# Designing a minibinder against an FMN-binding protein

An exposed β-sheet poses a mixed chemical problem for a binder. On this target, an FMN-binding protein from Pseudomonadota, the strands display aromatic rings and small nonpolar side chains among glutamates and arginines. A partner must fit that uneven surface while leaving the charges either solvated or paired. All structures and outcomes described here were computational predictions, and none was measured in the laboratory.

Target sequence: MPLERAGRERVWRADSEGWFIVDQVLGKHELITYALALGRDGRVRGLEILEYRESHGGQVREGGWRAQFLGKNADDPLQLDRDIANISGATLSCRHVTEGVKRLLGLHERELRQR

Starting binder, 94 residues: DELRIEIDEPLSLSSIFEVLSQIKDRFSLDAIEEIVALLFFFFDAPEEGSTIEVETPSGAKIRVYVKGGRLYLYLRDADGKRLRLIIPVPRGRR

The two are predicted to dock like this:
Amino acid sequence: MPLERAGRERVWRADSEGWFIVDQVLGKHELITYALALGRDGRVRGLEILEYRESHGGQVREGGWRAQFLGKNADDPLQLDRDIANISGATLSCRHVTEGVKRLLGLHERELRQR
Amino acid sequence: DELRIEIDEPLSLSSIFEVLSQIKDRFSLDAIEEIVALLFFFFDAPEEGSTIEVETPSGAKIRVYVKGGRLYLYLRDADGKRLRLIIPVPRGRR
């Protein structure tokens, strides 16, 4: 089922499972493409970096860093050095991916869940 | 030259992310997105016997079908790279 974009994100929905969202955020100089899966309960079930074009900051692709997002929902802070640990040398990428996830959780709560 | 992925657990959001982790650096973004879209289609409508064939803008050709309670996905991209994915699907609806 194709999706309609309200912004930069692309959204797929499966009534039995939840939502899969592809979005982009700016790293330092290039766009980072990431995927976020939300369960029917609105909680993060997965985060993956699909395309990372910069020479630095790629540590955000590591499973350990991404795993911090599992179980987060729209009510969580989703803020570096609060509930999401930073990676030294990758702060802009970490910050911007974290902000993107928080935005998508808000979008889900306000709009996607209502559908 | 063929990436082979066989998943033992039924298709789910978590199994999709297992697949993504293996393909994210091997195929173009549009091929990856189409694979996910096809898998999502089969969450709610796992009809056996039908075959879907798609070509992506980057030239990836994808064939997907369900047989014997399993989804089979085959991809060949414009560079000749190939994927063979086999994953169990939930029992079909009535």

The starting binder met the sheet with two helices. Helix 1 presented Leu13, Phe17, Leu20 and Lys24, while helix 2 presented side chains from Leu29 to Asp44. Each variant was made by mutating the best binder so far, called the incumbent, and was compared with it.

## 1. F43R

F43R was predicted to be deleterious. In helix 2, binder Phe43 had rested against target Ala14 and Glu17. Arginine exchanged that packing for salt bridges to target Asp15 and Glu17, and binder Glu33 lost contact with target Trp12. Exposed ion pairs compete with water, so the new bridges may not have repaid the lost packing. The starting design remained the incumbent.

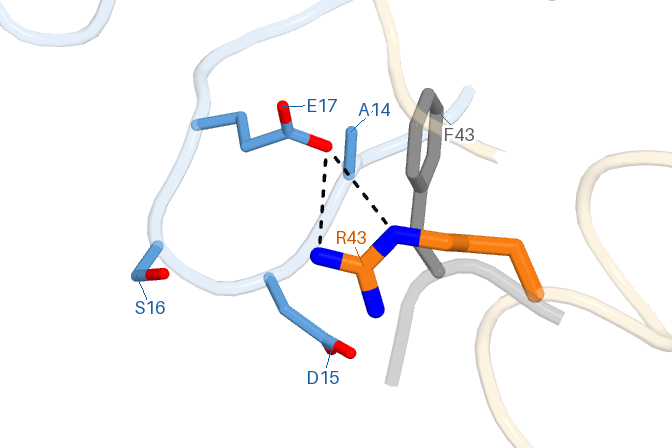
F43R beside target Ala14, Asp15 and Glu17, with the old side chain in gray, the new one in orange and target residues in blue. Dashes in these pictures mark polar contacts in a single prediction; the text goes by what most predictions agree on, which may be fewer bonds.

## 2. L13R and S21R

The variant carrying L13R and S21R ranked far lower. Binder Leu13 had touched target Glu17, Ala37 and Arg45. Arginine kept these neighbors and formed a salt bridge with Glu17, but brought its positive charge close to Arg45. Binder Arg21 leaned on target Glu48, which serine had only grazed. Charge repulsion was a plausible cost, although neither mutation was tested alone.

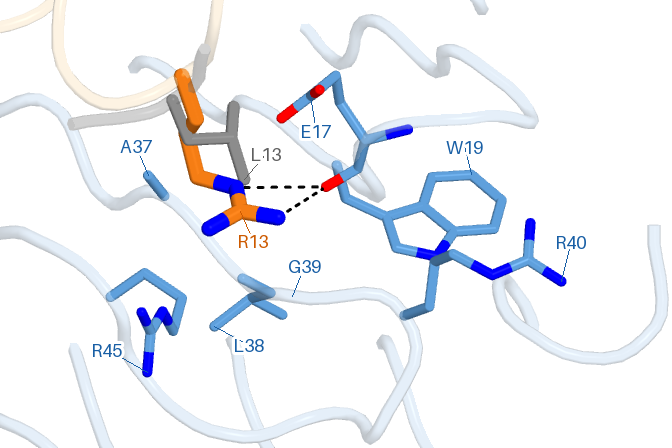
L13R with target Glu17, Ala37 and Arg45.

## 3. S12H and L29Y

Together, S12H and L29Y were predicted to be strongly damaging. Binder position 12, in a loop, only brushed target Glu17 with either side chain. In helix 2, Leu29 had contacted target Thr33 and Leu50, whereas tyrosine lay against Leu50 and Glu51. Binder Asp44 also lost its hydrogen bonds to target Ser16, suggesting that the pair disturbed the seating of that helix.

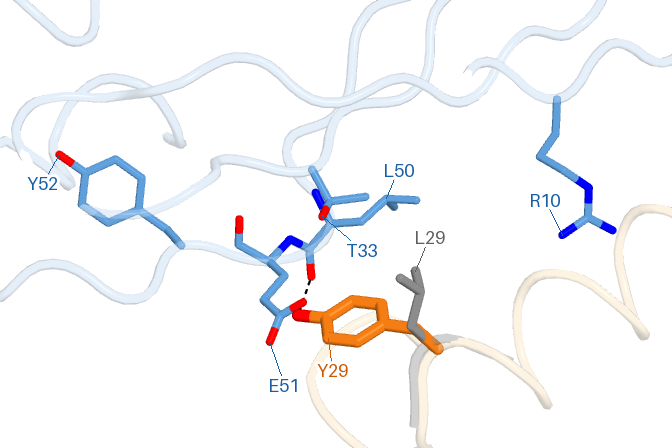
L29Y near target Thr33, Leu50 and Glu51.

## 4. V36I

V36I was predicted to be neutral and was not kept. Valine and isoleucine, both β-branched and nonpolar, each reached from helix 2 to target Phe20. The added carbon found no new partner, and the loss of a hydrogen bond between binder Asp44 and the backbone of target Ser16 carried no evident cost.

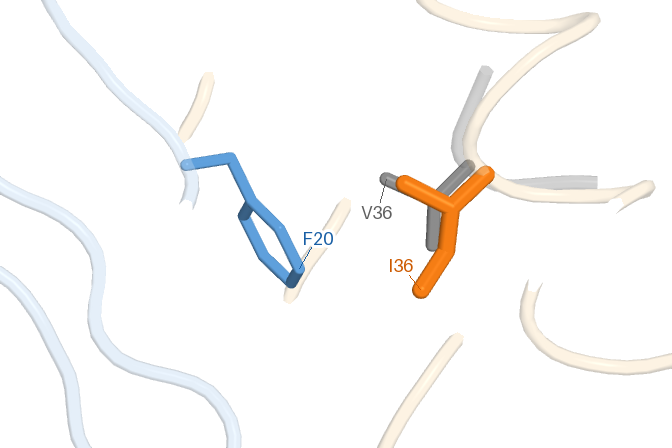
V36I next to target Phe20.

## 5. K24P and E33F

Combining K24P with E33F gave a variant that ranked far worse. Binder Lys24 had formed a salt bridge with target Glu48, and proline made no lasting contact. Binder Glu33 had paired with target Arg10, while phenylalanine instead packed against Arg10, Val22 and Thr33. Either lost bridge could have mattered, as could placing proline, which lacks a backbone NH, in helix 1.

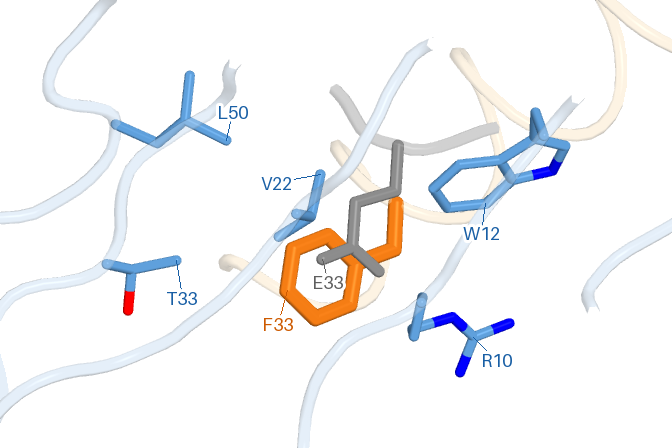
E33F among target Arg10, Val22 and Thr33.

## 6. F40L

F40L was predicted to be tolerated, leaving the incumbent unchanged. From helix 2, Phe40 had spread over target Trp12, Arg13, Ala14, Trp19 and Phe20. Leucine retained only Trp12 and Phe20, which suggested that nonpolar contact with these rings was enough in this background.

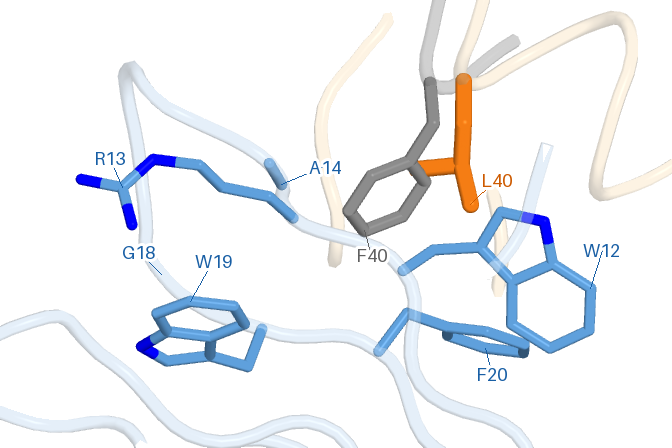
F40L with target Trp12, Ala14 and Phe20.

## 7. L13F

L13F was predicted to be beneficial, and this variant became the incumbent. Like leucine, binder Phe13 touched target Glu17 and Ala37 and made a backbone hydrogen bond to Glu17. It gave up target Arg45 but reached Ala14, Gly18, Trp19 and Phe20. A broad ring probably suited the space left open by the small alanine and glycine. Elsewhere, binder Ile16 replaced Leu20 against target Phe20, and binder Val36 replaced Glu33 against target Trp12.

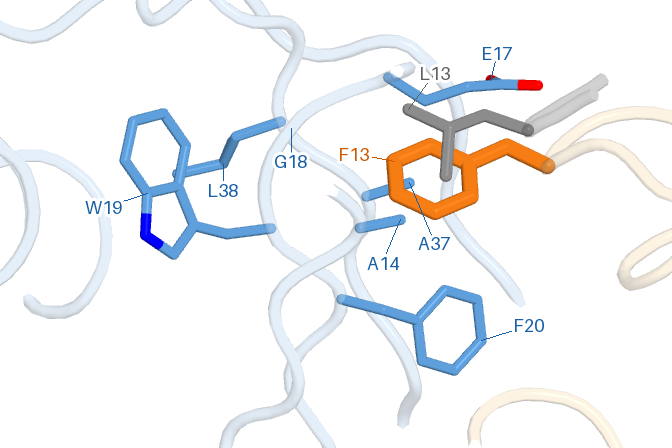
L13F among target Ala14, Glu17, Gly18, Trp19 and Phe20.

## 8. A37L

A37L ranked far lower than the new incumbent. Binder Ala37, in helix 2, already touched target Trp12, and leucine added no partner. Meanwhile, binder Phe13 lost its contact with target Ala14 and its backbone hydrogen bond to Glu17, and binder Ile16 left target Phe20. Extra bulk against the tryptophan may have levered the binder out of position.

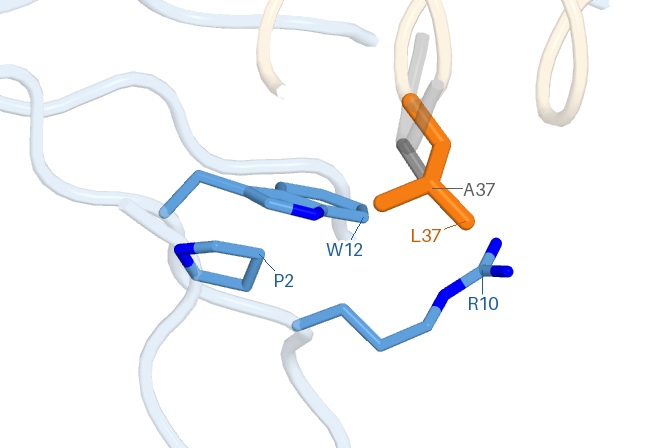
A37L beside target Pro2, Arg10 and Trp12.

## 9. D25E and A37M

D25E with A37M was predicted to be deleterious. At binder loop position 25, glutamate preserved the salt bridge to target Arg61. Binder Met37, however, contacted target Pro2 in place of Trp12, and the backbone hydrogen bond from Phe13 to target Glu17 disappeared again. This was consistent with limited room at position 37, though D25E could have contributed.

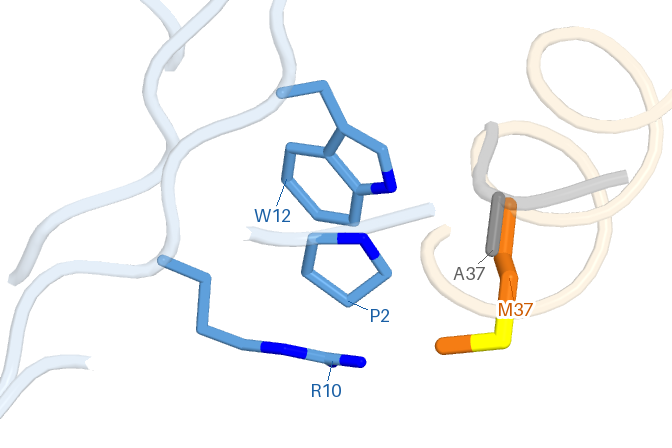
A37M near target Pro2 and Trp12.

## 10. S12Y and F40L

The S12Y and F40L variant ranked worse. Binder Tyr12 settled against target Glu17, which serine had scarcely reached. Leu40 kept target Trp12 and Phe20 but lost Ala14, and binder Val36 came away from Trp12. F40L alone had been neutral, but that was before Phe13 was present, so the decline could not be assigned firmly to tyrosine.

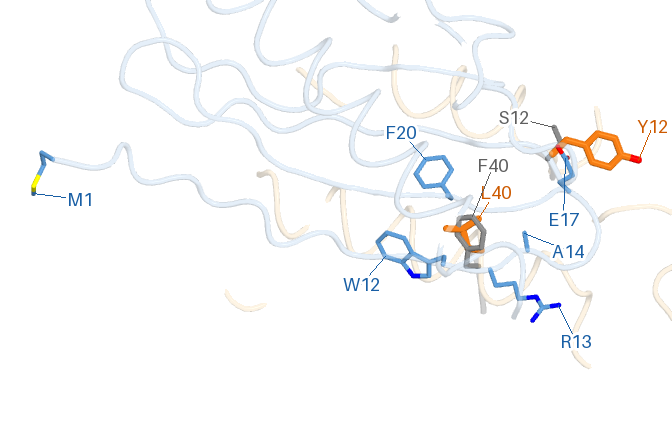
F40L and S12Y with target Trp12, Ala14, Glu17 and Phe20.

## 11. S12R and L20Y

S12R plus L20Y was predicted to be strongly deleterious. Binder Arg12 found no stable partner. In helix 1, Leu20 had touched target Leu50, and tyrosine extended to Glu48 and Ile49, with hydrogen bonds to the backbone of Ile49 and Leu50. Yet binder Lys24 stopped packing against Glu48, and Phe13 lost target Ala14 and its backbone bond to Glu17. The local gains apparently came at the expense of the wider fit.

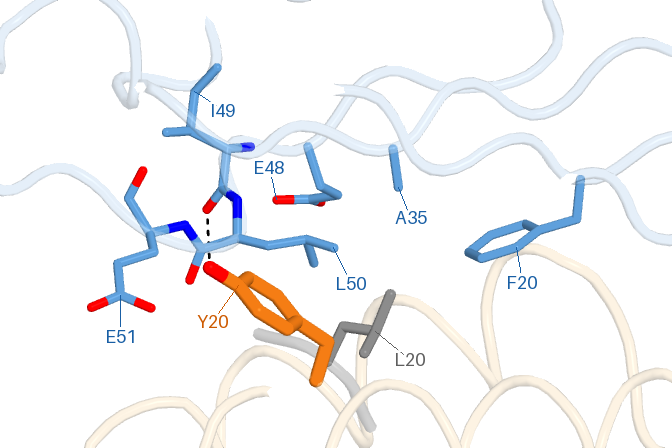
L20Y alongside target Glu48, Ile49 and Leu50.

## 12. F13G and F40W

With F13G and F40W, the binder ranked far lower. Glycine removed the ring at position 13, leaving only a glancing contact with target Glu17. Binder Trp40 covered more than phenylalanine had, adding target Arg13, Glu17, Gly18 and Trp19 and hydrogen bonding to the Gly18 backbone. Reaching this patch from helix 2 seemingly could not replace Phe13, and glycine may also have loosened helix 1.

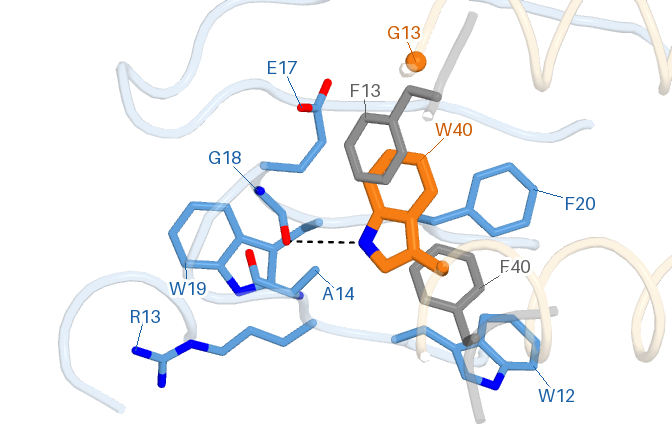
F40W and F13G around target Trp12, Glu17, Gly18 and Phe20.

## 13. F13H

F13H was predicted to be severely damaging. Binder His13 hydrogen bonded to target Glu17 and touched Ala37 and Arg45, but abandoned Ala14, Gly18, Trp19 and Phe20. Leucine had also missed that patch at a smaller apparent cost, so the polarity of histidine probably mattered as well as its reach.

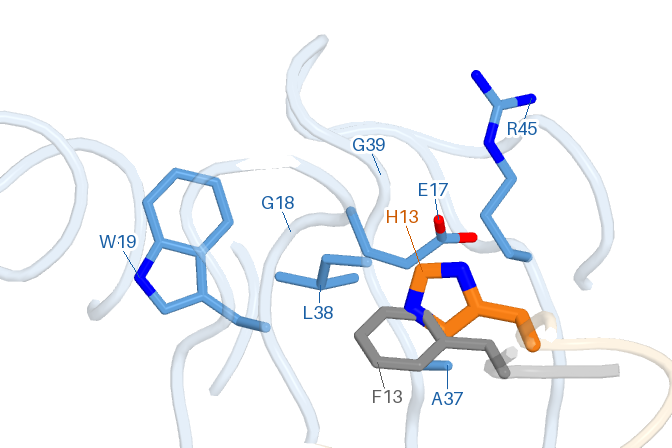
F13H with target Glu17, Ala37 and Arg45.

## 14. F13V and F17K

The F13V and F17K variant ranked far worse. In the incumbent, Phe13 had covered the patch around target Gly18, while Phe17 had lain across target Phe20, Ala35, Ala37, Gly46, Leu47 and Glu48. The variant could not be placed reliably on the target, so its contacts were unknown. Trading these rings for a small side chain and a charged one plausibly removed the nonpolar footing of helix 1.

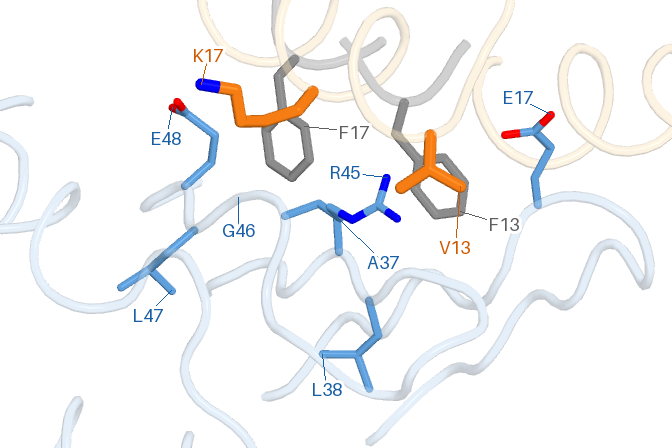
F13V and F17K shown with target Glu17, Ala37, Gly46 and Glu48.

## 15. F43L

F43L was predicted to be strongly damaging. Leucine touched target Ala14 and Glu17 just as binder Phe43 had, so its own contacts did not explain the result. Binder Phe13, however, lost target Ala14 and its backbone hydrogen bond to Glu17. In this background, the ring at position 43 may have helped to seat Phe13.

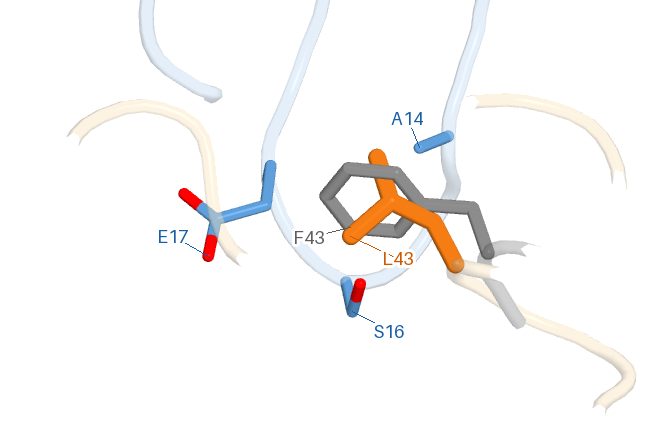
F43L beside target Ala14, Ser16 and Glu17.

## 16. S12T and L29A

S12T together with L29A was predicted to be neutral, and neither was carried forward. Binder Thr12, like serine, hardly met target Glu17. Ala29 kept target Thr33 and Glu51 but released Leu50, which binder Lys24 now touched. A large side chain at position 29 therefore seemed dispensable.

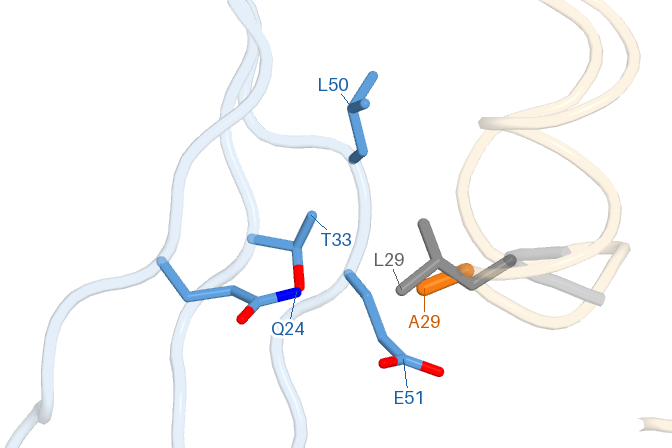
L29A near target Thr33, Leu50 and Glu51.

## 17. F40I and D44N

The variant with F40I and D44N ranked higher and became the incumbent. Binder Ile40 preserved the contacts of phenylalanine with target Trp12, Ala14 and Phe20. Binder Asp44 had hydrogen bonded to target Ser16 and the Asp15 backbone, but sat near the negative charge of Asp15. Neutral asparagine removed that repulsion and bonded to the backbone of target Arg13 and Asp15. Binder Phe13 also gained target Arg45, and binder Ile32 gained target Leu50. Charge relief was a reasonable explanation, but no variant separated the two mutations.

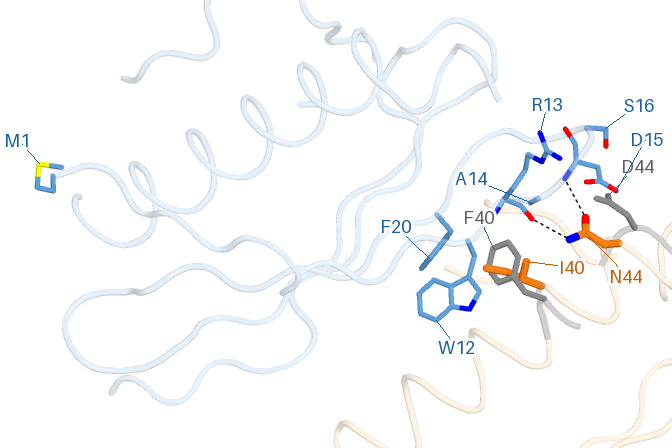
F40I and D44N with target Trp12, Arg13, Asp15, Ser16 and Phe20.

## 18. K24R

K24R ranked about level with the incumbent and was not adopted. At the end of helix 1, arginine kept the salt bridge to target Glu48 and added packing against target Arg61 and a hydrogen bond to its backbone. Like lysine, it lay near the positive charges of target Arg61 and Arg66, which may have limited any gain.

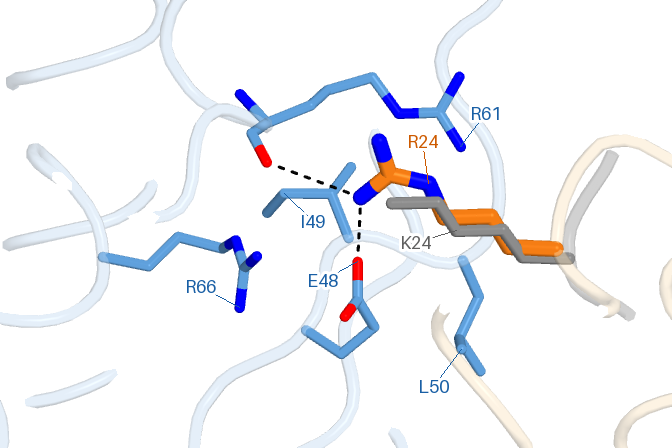
K24R among target Glu48, Arg61 and Arg66.

## 19. F43L

F43L, now made alongside Ile40 and Asn44, was predicted to be tolerated but was not kept. Leucine held target Ala14 and lost Glu17. Binder Phe13, Ile40 and Asn44 shed packing against target Arg45, Ala14 and Asp15, respectively. Unlike in variant 15, Phe13 retained target Ala14 and its backbone hydrogen bond, perhaps explaining why the same mutation fared differently.

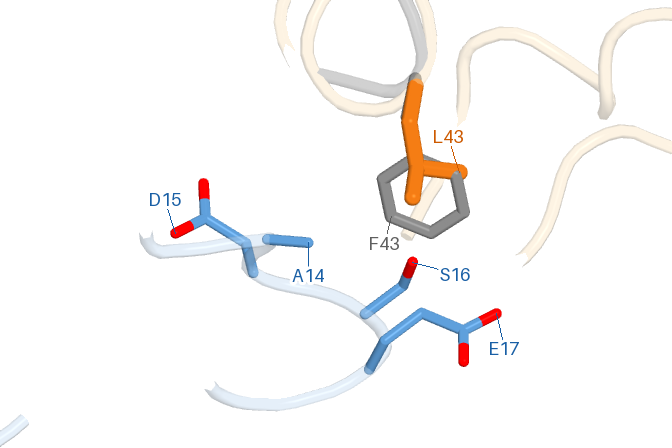
F43L with target Ala14, Asp15 and Glu17.

## What the target wanted from a binder

The best design was variant 17, carrying L13F, F40I and D44N. It ranked far better than the start, and its interface was predicted with confidence.

Final sequence: DELRIEIDEPLSFSSIFEVLSQIKDRFSLDAIEEIVALLIFFFNAPEEGSTIEVETPSGAKIRVYVKGGRLYLYLRDADGKRLRLIIPVPRGRR

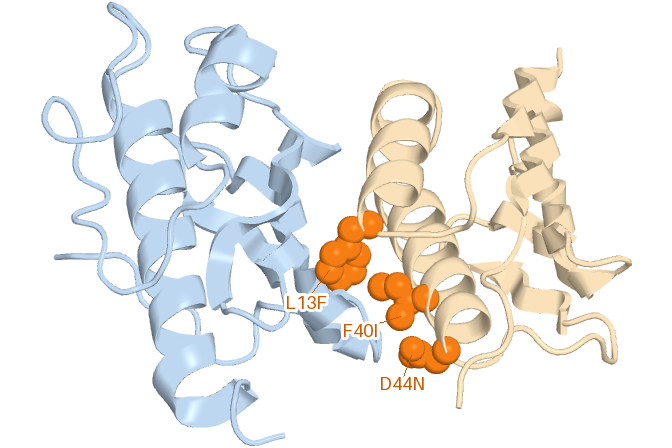
The whole final complex, with the target in pale blue, the binder in pale orange and side chains that differ from the start as orange spheres.

The predictions favored a nonpolar center, with phenylalanine at binder position 13 over target Gly18 and its neighbors, and its backbone bonded to Glu17. Binder Phe17 also made broad contacts, though it was never mutated alone. Against target Trp12 and Phe20, helix 2 was suited by valine or isoleucine at 36, a small alanine at 37 and a hydrophobic side chain, not necessarily aromatic, at 40. Phenylalanine was the safer choice at 43, where leucine was tolerated in only one background.

At the rim, the favored design placed neutral Asn44, introduced with Ile40, beside target Asp15. It kept salt bridges from binder Lys24, Asp25 and Glu33 to target Glu48, Arg61 and Arg10, respectively. The predictions disfavored variants with polar or tiny residues at binder position 13, bulk at 37, charge at 43, tyrosine at 20 or 29, or proline at 24, although several of these were seen only in pairs. Variants that unseated Phe13 ranked lower even when they gained contacts elsewhere.